Designing a nanobody against a ribonuclease P protein

The target was the ribonuclease P protein component from Salibacterium.

Target sequence: MKKAYRIKKNHEFSRIFEKGRSSANRQFVIYVMDNSRNDYYRTGLTVSRKMGNAVTRNRIKRLLREVLRDIDSQIEVGRDYIIIARKPVADMDYAQIKKSLKHVMNVAGVLRKRDNHK

Starting nanobody, numbered sequentially along the chain: QVQLVESGGGLVQAGGSLRLSCAASGITSSILRLGWYRQAPGKERELVAGIPIDVDITYYADSVKGRFTISRDNAKNTVYLQMNSLKPEDTAVYYCAALEYYGTLREYWGQGTQVTVSS

Co-folded model of the target and the binder:
Amino acid sequence: MKKAYRIKKNHEFSRIFEKGRSSANRQFVIYVMDNSRNDYYRTGLTVSRKMGNAVTRNRIKRLLREVLRDIDSQIEVGRDYIIIARKPVADMDYAQIKKSLKHVMNVAGVLRKRDNHK
Amino acid sequence: QVQLVESGGGLVQAGGSLRLSCAASGITSSILRLGWYRQAPGKERELVAGIPIDVDITYYADSVKGRFTISRDNAKNTVYLQMNSLKPEDTAVYYCAALEYYGTLREYWGQGTQVTVSS
């Protein structure tokens, strides 16, 4: 799939925090910034410092990347996203994370309405 | 309930410095970020700087990058804005703000503190 569409640099995170709009649920905060010049999307993943130690936070980041791969076709392009996992995510499995991440992305209005597309 | 009280505003000559403080009470795990905004006469309120609670990334408006620094003292529940190399165009009322998620997103604002930069 895509291998270079992750936000890595602090100044890119800072730009999205500055210019983006935020949405949230109990498990996630998402920031969305328009980048309509691109026909792809980018994501930055972070986890709350309250989540736990580095091992726990890295495990959750890995699960989130797998969920994003799973729902990739449903995510609006031309956007930059920051996804912050909040403390309750530490106790969640893949299915629970996927459901909640899709929920917050739907609240943010960034899911394509083609649920029957496989 | 989140309450925010700003202090440290005043009159300063161009090129000078000021340090704003925001004493925050009622901060809970529901707070997502703290920040500073400003509103000059006849202009819309604009973001100056922000600090998300859960991550180690600060952010700034382009017009203040390199001159202003936001910081937080968790022990005192206080957010600071160090403003250096002030310009007349920095003249505005400066507001401390908090973003909370508790069933919905809510914004809390302080009363504001006036900063006036004379040429």
């Amino acid at each position: 799939m895509k291998k270079a569409y992750r936000i890595k640099k602090n100044h890119e995170f800072s730009r999205i925090f500055e210019k983006g709009r935020s949405s949230a649920n109990r498990q996630f905060v998402i920031y969305v910034m328009d980048n309509s010049r691109n026909d792809y999307y980018r994501t930055g993943l972070t986890v709350s410092r309250k989540m736990g130690n580095a091992v726990t936070r890295n495990r959750i980041k890995r699960l989130l990347r797998e969920v994003l791969r799973d729902i990739d076709s449903q995510i609006e392009v031309g956007r930059d996203y920051i996804i912050i996992a909040r403390k309750p995510v530490a106790d969640m499995d893949y299915a629970q994370i996927k459901k909640s991440l899709k929920h917050v992305m739907n609240v943010a209005g960034v899911l394509r309405k083609r649920d029957n597309h496989k | 309930q989140v309450q925010l009280v700003e202090s440290g505003g005043g009159l300063v000559q161009a090129g000078g410095s000021l340090r704003l403080s925001c004493a925050a009470s009622g901060i809970t795990s529901s707070i997502l970020r703290l920040g500073w905004y400003r509103q000059a006469p006849g202009k819309e309120r604009e973001l100056v700087a922000g600090i998300p609670i859960d991550v180690d990334i600060t952010y700034y408006a382009d017009s203040v990058k390199g001159r202003f620094t936001i910081s937080r003292d968790n022990a005192k529940n206080t957010v600071y804005l160090q403003m250096n190399s002030l310009k007349p165009e920095d003249t505005a009322v400066y507001y401390c703000a908090a973003l909370e998620y508790y069933g919905t997103l809510r914004e809390y604002w302080g009363q504001g503190t006036q900063v006036t930069v004379s040429s």

All structures and binding effects described here were computed, and would need experiments to confirm them.

Round 1 combined V55L in CDR2 with L105E in CDR3. The variant's predicted grip on the target was looser than that of the starting design. V55 had packed against target F17 and made a backbone hydrogen bond to target R49, while L105 had grazed target residues 22 to 24. The variant could not be placed reliably on the target, so neither mutation could be singled out, and both were dropped.

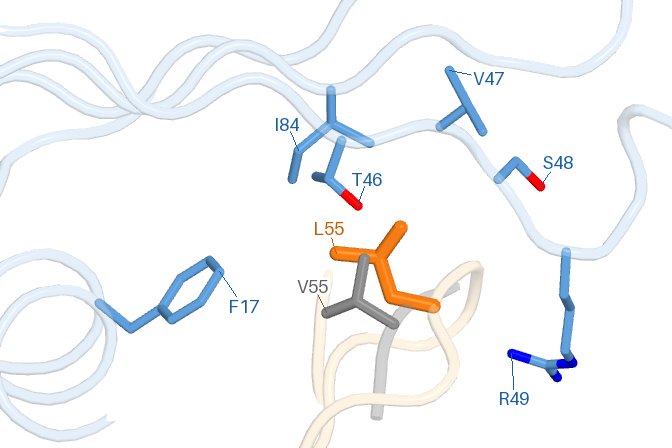
V55L beside target F17, T46, R49 and I84, with the old side chain in gray, the new one in orange and target residues in blue. Only one of the repeated predictions is pictured each time, with dashes for its possible hydrogen bonds; the text follows the consensus of the predictions, so the two can differ.

Round 2 tested P52I in CDR2. Predicted affinity stood far above that of the starting design. Both proline and isoleucine packed against target F17, but the neighboring contacts shifted. Binder D54 gained a salt bridge to target R86 and binder S30 a hydrogen bond to it, while binder I53 lost its hydrogen bond to target R49 and binder I57 its contact with target F13. Removing the rigid proline may have let the loop settle more favorably. This variant became the current lead.

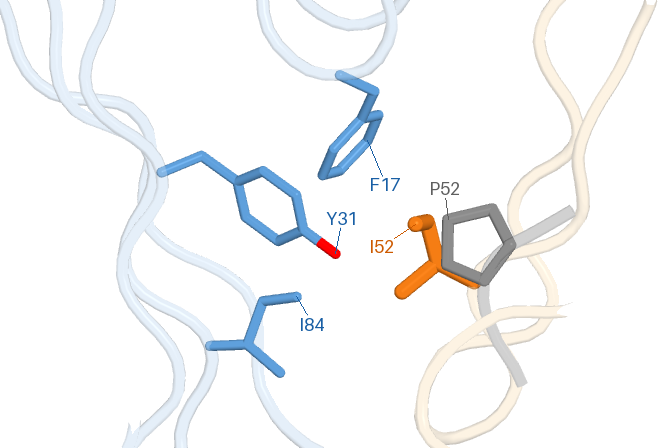
P52I with target F17, Y31 and I84.

Round 3 paired I57F in CDR2 with Y101F in CDR3. With these in the binder, modelled affinity rose. I57 had packed only on target F17, whereas the broader phenylalanine covered N10, F13, S14 and F17 along a target helix. F101 kept the tyrosine's contacts with target A24, N25 and R26, although elsewhere binder D56 lost its salt bridge to target R49. Wider helix coverage was a plausible source of the gain, but the mutations were not separated. Both were carried forward.

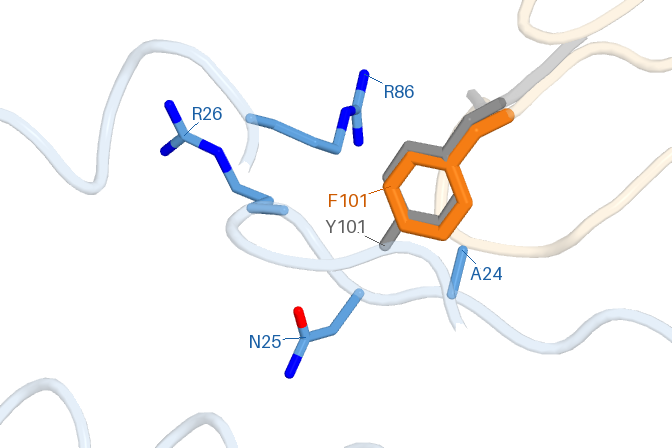
Y101F with target A24, N25, R26 and R86.

Round 4 introduced I52L and D54W in CDR2. The variant was predicted to be a much weaker binder than the current lead, and had no dependable pose. I52 had rested on target F17, and D54 had bonded to target S48 and R86. Leucine branches differently from isoleucine, and tryptophan is bulky and uncharged, so either might have disturbed the loop. Neither was kept.

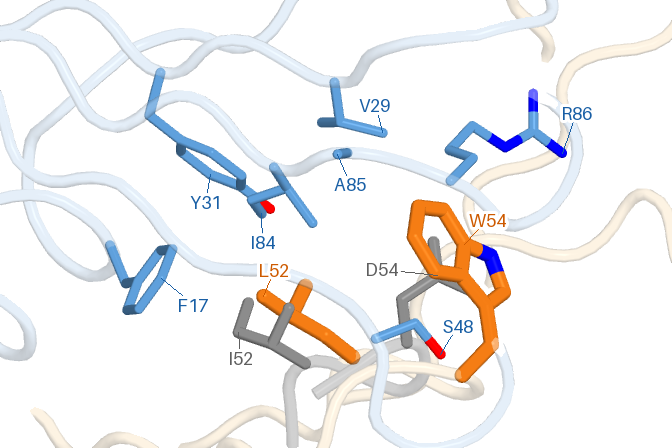
D54W and I52L with target residues including F17, S48 and R86.

Round 5 combined D54N with L99P in CDR3. The computed grip was much looser than before, and the pair was discarded. N54 retained the backbone hydrogen bond to target S48 but lost the salt bridge to target R86. P99 gave up the leucine's faint contact with target S22, and binder F101 came away from target N25 and R26. Proline may have distorted CDR3, though its effect could not be separated from the loss of charge.

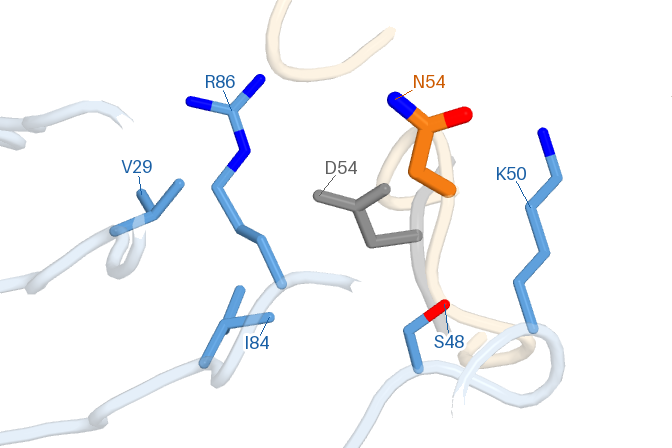
D54N with target V29, S48, K50, I84 and R86.

Round 6 tested L105G. Expected affinity stood far below that of the current lead. L105 had by then packed against the target strand at S22, S23 and A24, and glycine made no lasting contact. Binder F101 again left target N25 and R26, which suggested that the leucine also helped hold CDR3 in place. New contacts from CDR1 and CDR2 did not compensate, and leucine was retained.

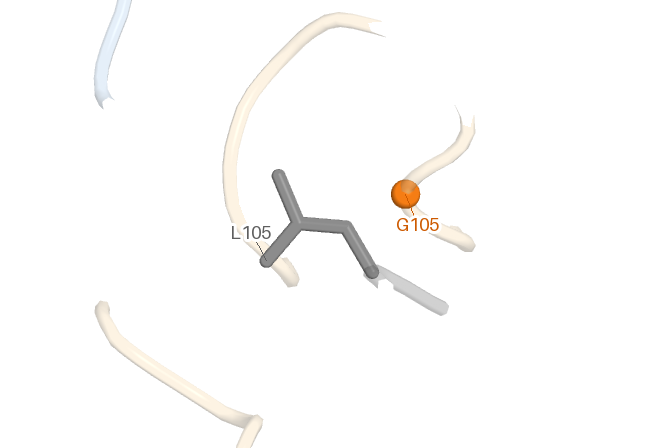
L105G, with the old binder laid onto the new pose and no target residue close enough to be drawn.

Round 7 paired V55I with Y102R in CDR3. When these were put into the binder, predicted affinity rose. V55 had packed on target T46 alone, while isoleucine, one carbon larger, reached F17 and I84 as well. Neither tyrosine nor arginine at 102 touched the target consistently. Better filling of this largely hydrophobic patch was the likelier explanation, although an indirect contribution from R102 remained possible. The double variant became the current lead.

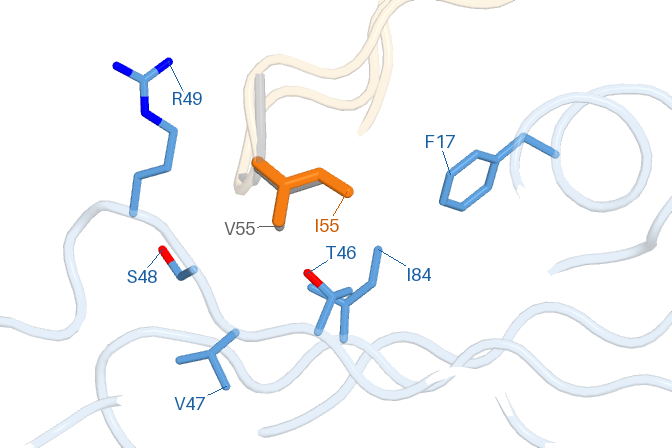
V55I with target residues including F17, T46 and I84.

Round 8 introduced I55S and Y59T in CDR2. The variant was modelled as a much weaker binder than the current lead. Serine made a backbone hydrogen bond to target R49 but gave up the packing on F17, T46 and I84. Y59 had covered target S14, F17 and E18, whereas threonine touched F13, S14 and F17. Binder F57 and D54 also lost contacts. The two smaller side chains probably buried too little hydrophobic surface, and both were rejected.

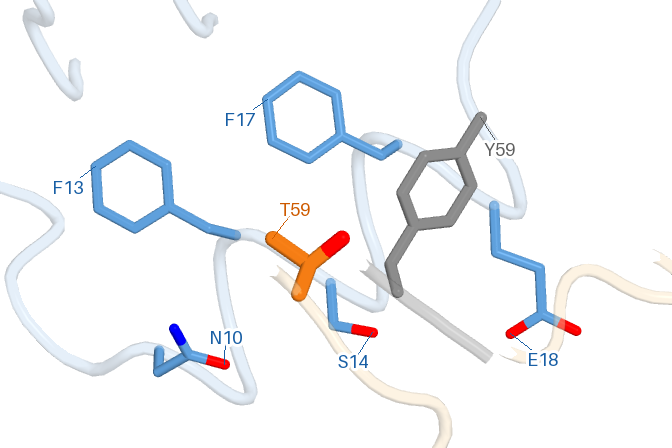
Y59T with target N10, F13, S14, F17 and E18.

Round 9 combined F57V with Y59R. The variant's predicted grip was far looser than before, and no trustworthy pose emerged. Together the mutations removed both rings that had lain on the target helix between N10 and E18, presumably leaving it poorly covered. The current lead was unchanged.

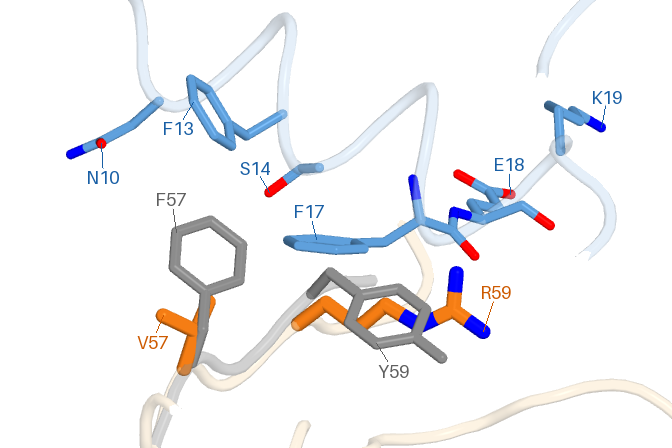
Y59R and F57V with target N10, F13, S14, F17, E18 and K19.

Round 10 tested D54S. Computed affinity stood about level with that of the current lead. Serine lost the salt bridge to target R86 but kept the packing on S48 and the backbone-to-backbone hydrogen bond with R49. The charge therefore seemed dispensable, which cast doubt on its loss as the explanation for round 5. With no clear gain, D54 stayed.

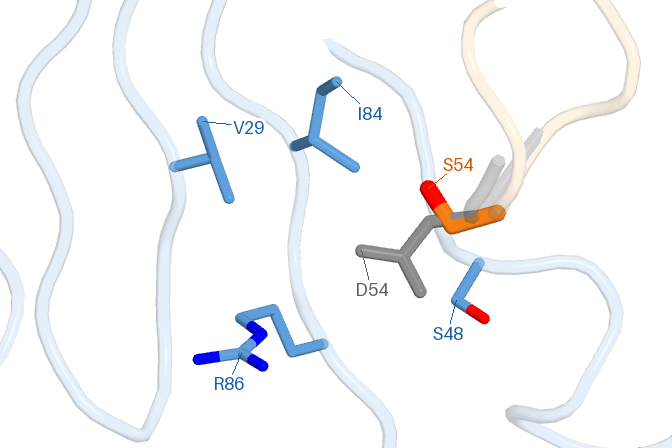
D54S with target V29, S48, I84 and R86.

Round 11 paired D56E in CDR2 with F101Q. With these in the binder, predicted affinity fell. D56 had regained its packing and salt bridge with target R49 in the current lead, and glutamate preserved both. Glutamine at 101 touched only target A24, losing N25 and R26. This pointed toward the missing ring as the cause, without isolating it. Neither mutation was adopted.

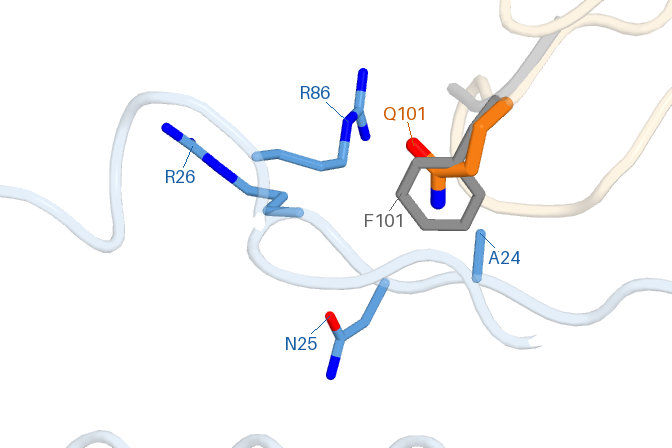
F101Q with target A24, N25, R26 and R86.

Round 12 tested I55G. The variant was expected to be a much weaker binder than the current lead. In place of isoleucine's packing on target F17, T46 and I84, glycine only brushed T46, S48 and I84. Neighboring binder D54 also lost its packing on target S48 and its backbone bond to R49. Isoleucine, which was retained, thus appeared both to fill the patch and to steady the loop.

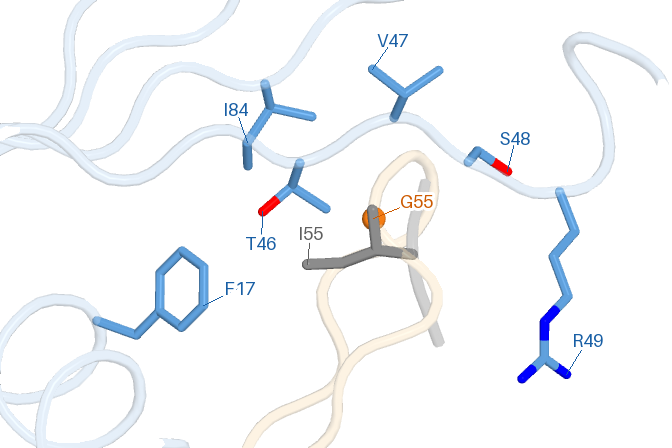
I55G with target residues including F17, T46, S48 and I84.

Round 13 tested Y59R alone. The modelled grip was much looser than before. Arginine kept contact with target F17 but lost S14 and E18, and formed no salt bridge with that glutamate. A flat ring apparently suited this helix face better than a flexible, charged chain, and tyrosine stayed.

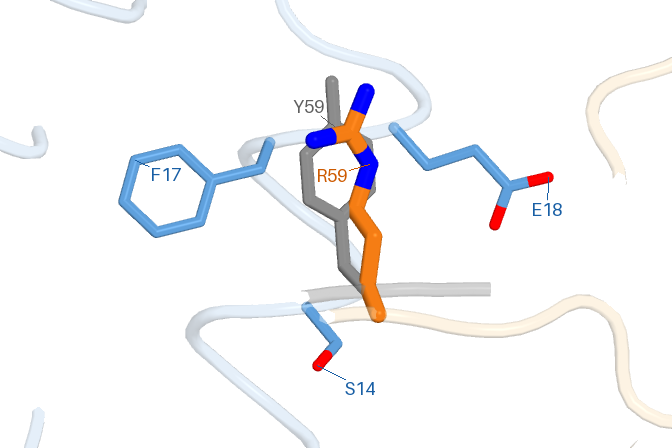
Y59R with target S14, F17 and E18.

Round 14 tested D56Y. Predicted affinity stood roughly level with that of the current lead. Tyrosine packed against target R49 as aspartate had, but without the salt bridge. Either the charge pair contributed little or the ring made up for it. D56 was kept.

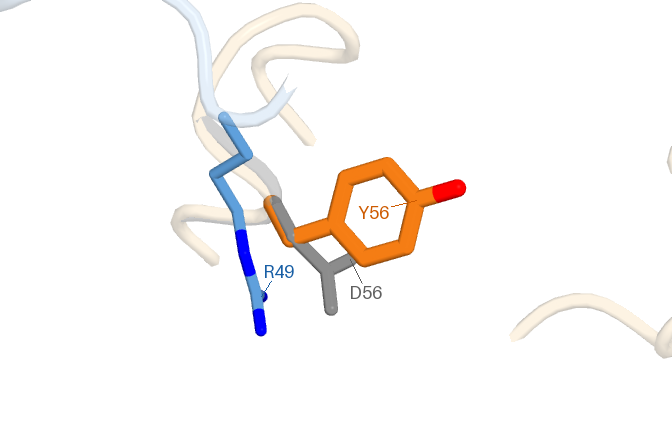
D56Y with target R49.

Round 15 combined R33Y in CDR1 with Y59D. When these were put into the binder, computed affinity fell sharply, and the pose became uncertain. R33 had only skimmed target F17, S22 and Y31. Aspartate at 59 removed the ring from the helix and could have been repelled by target E18, though the added bulk at 33 might also have interfered. Both were dropped.

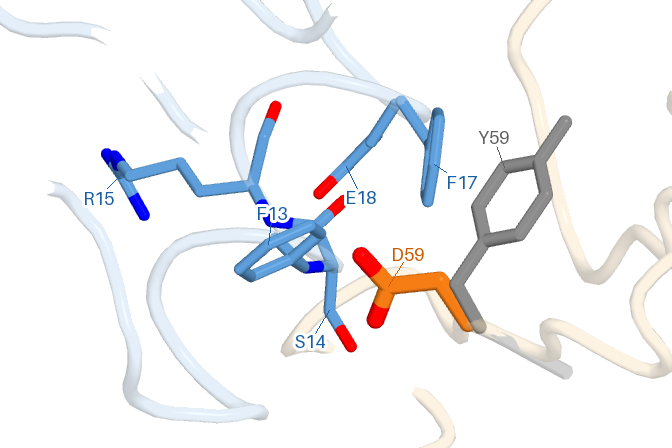
Y59D laid onto the earlier design's pose, with target F13, S14, R15, F17 and E18.

Round 16 tested F57L. The variant was predicted to be a weaker binder than the current lead, and was set aside. Leucine packed on target F17 but no longer reached N10, F13 or S14, and a new backbone hydrogen bond from binder I55 to target R49 did not make up the difference. Hydrophobicity alone seemed insufficient without the ring's breadth, which supported the interpretation of round 3.

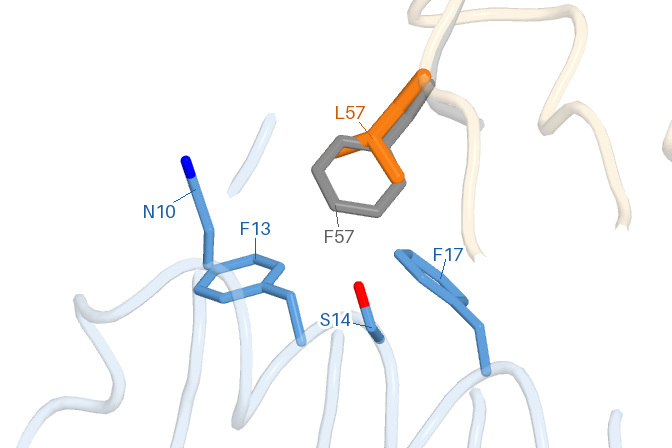
F57L with target N10, F13, S14 and F17.

Round 17 paired Y59R with L105I. The variant's expected grip was far looser than before. Isoleucine preserved the leucine's contacts with target S22, S23 and A24, while arginine touched only target S14. Since Y59R alone had caused a large predicted loss, it probably accounted for this one, leaving the effect of L105I unresolved. Neither was kept.

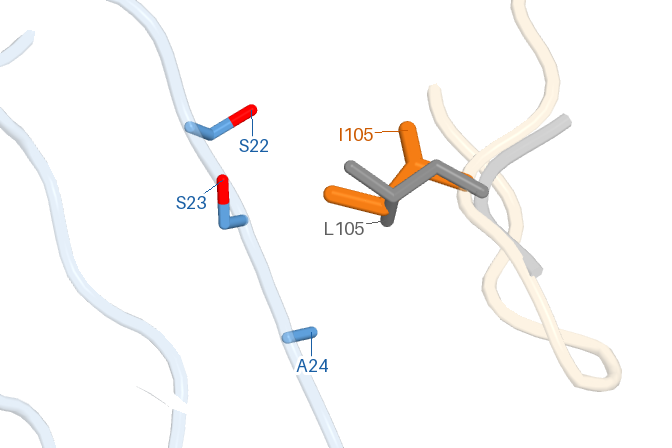
L105I with target S22, S23 and A24.

Round 18 combined I55L with Y59K. Modelled affinity stood far below that of the current lead, and the variant could not be positioned with confidence. Lysine removed the ring lying on target S14, F17 and E18, and leucine altered the shape presented to target F17, T46 and I84. Both variants containing L55 lacked a reliable pose, but each carried another mutation, so leucine's role remained uncertain. The pair was rejected.

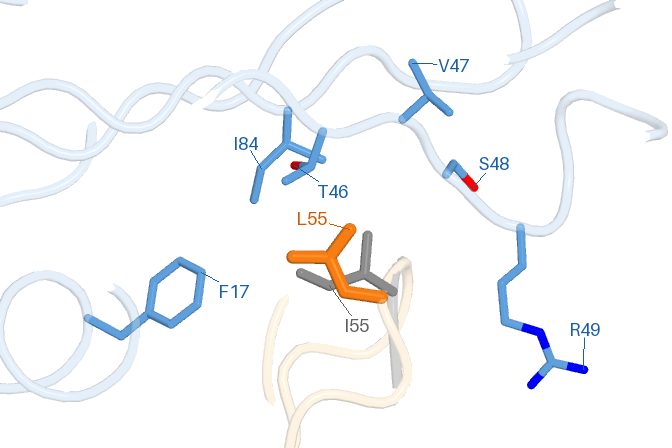
I55L with target residues including F17, T46 and I84.

The best design overall came from round 7 and carried P52I, V55I, I57F, Y101F and Y102R. It was predicted to bind far more strongly than the starting nanobody, with a confidently modelled interface.

Final sequence: QVQLVESGGGLVQAGGSLRLSCAASGITSSILRLGWYRQAPGKERELVAGIIIDIDFTYYADSVKGRFTISRDNAKNTVYLQMNSLKPEDTAVYYCAALEFRGTLREYWGQGTQVTVSS

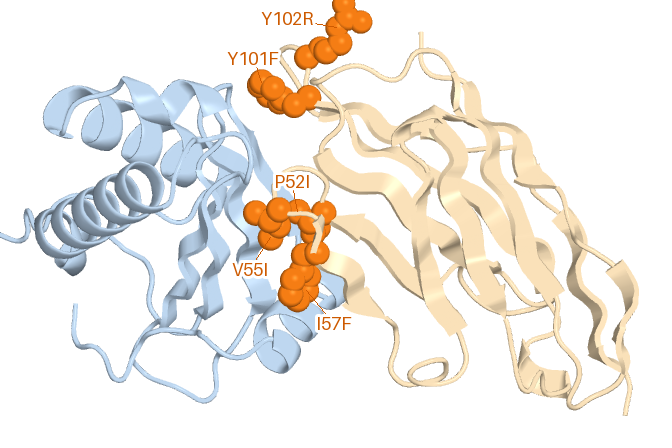
The final complex, with the target in pale blue, the binder in pale orange and the side chains that differ from the start as orange spheres.

For this target, the predictions favored hydrophobic packing by CDR2 around target F17. That meant isoleucine at binder position 52, another at 55 reaching target T46 and I84, and aromatic rings at 57 and 59 covering the helix from N10 to E18. In CDR3 they favored a ring at 101 against target A24 to R26, and a hydrophobic side chain such as leucine at 105 against target S22 to A24.

The salt bridges to target R86 and R49 appeared less important, since serine at binder position 54 and tyrosine at 56 were each tolerated. The predictions argued against stripping the side chain from 55 or 105, shrinking the ring at 57, or replacing Y59 with a charged residue. Tryptophan at 54 and proline at 99 also warranted caution, although each was tried only alongside another mutation.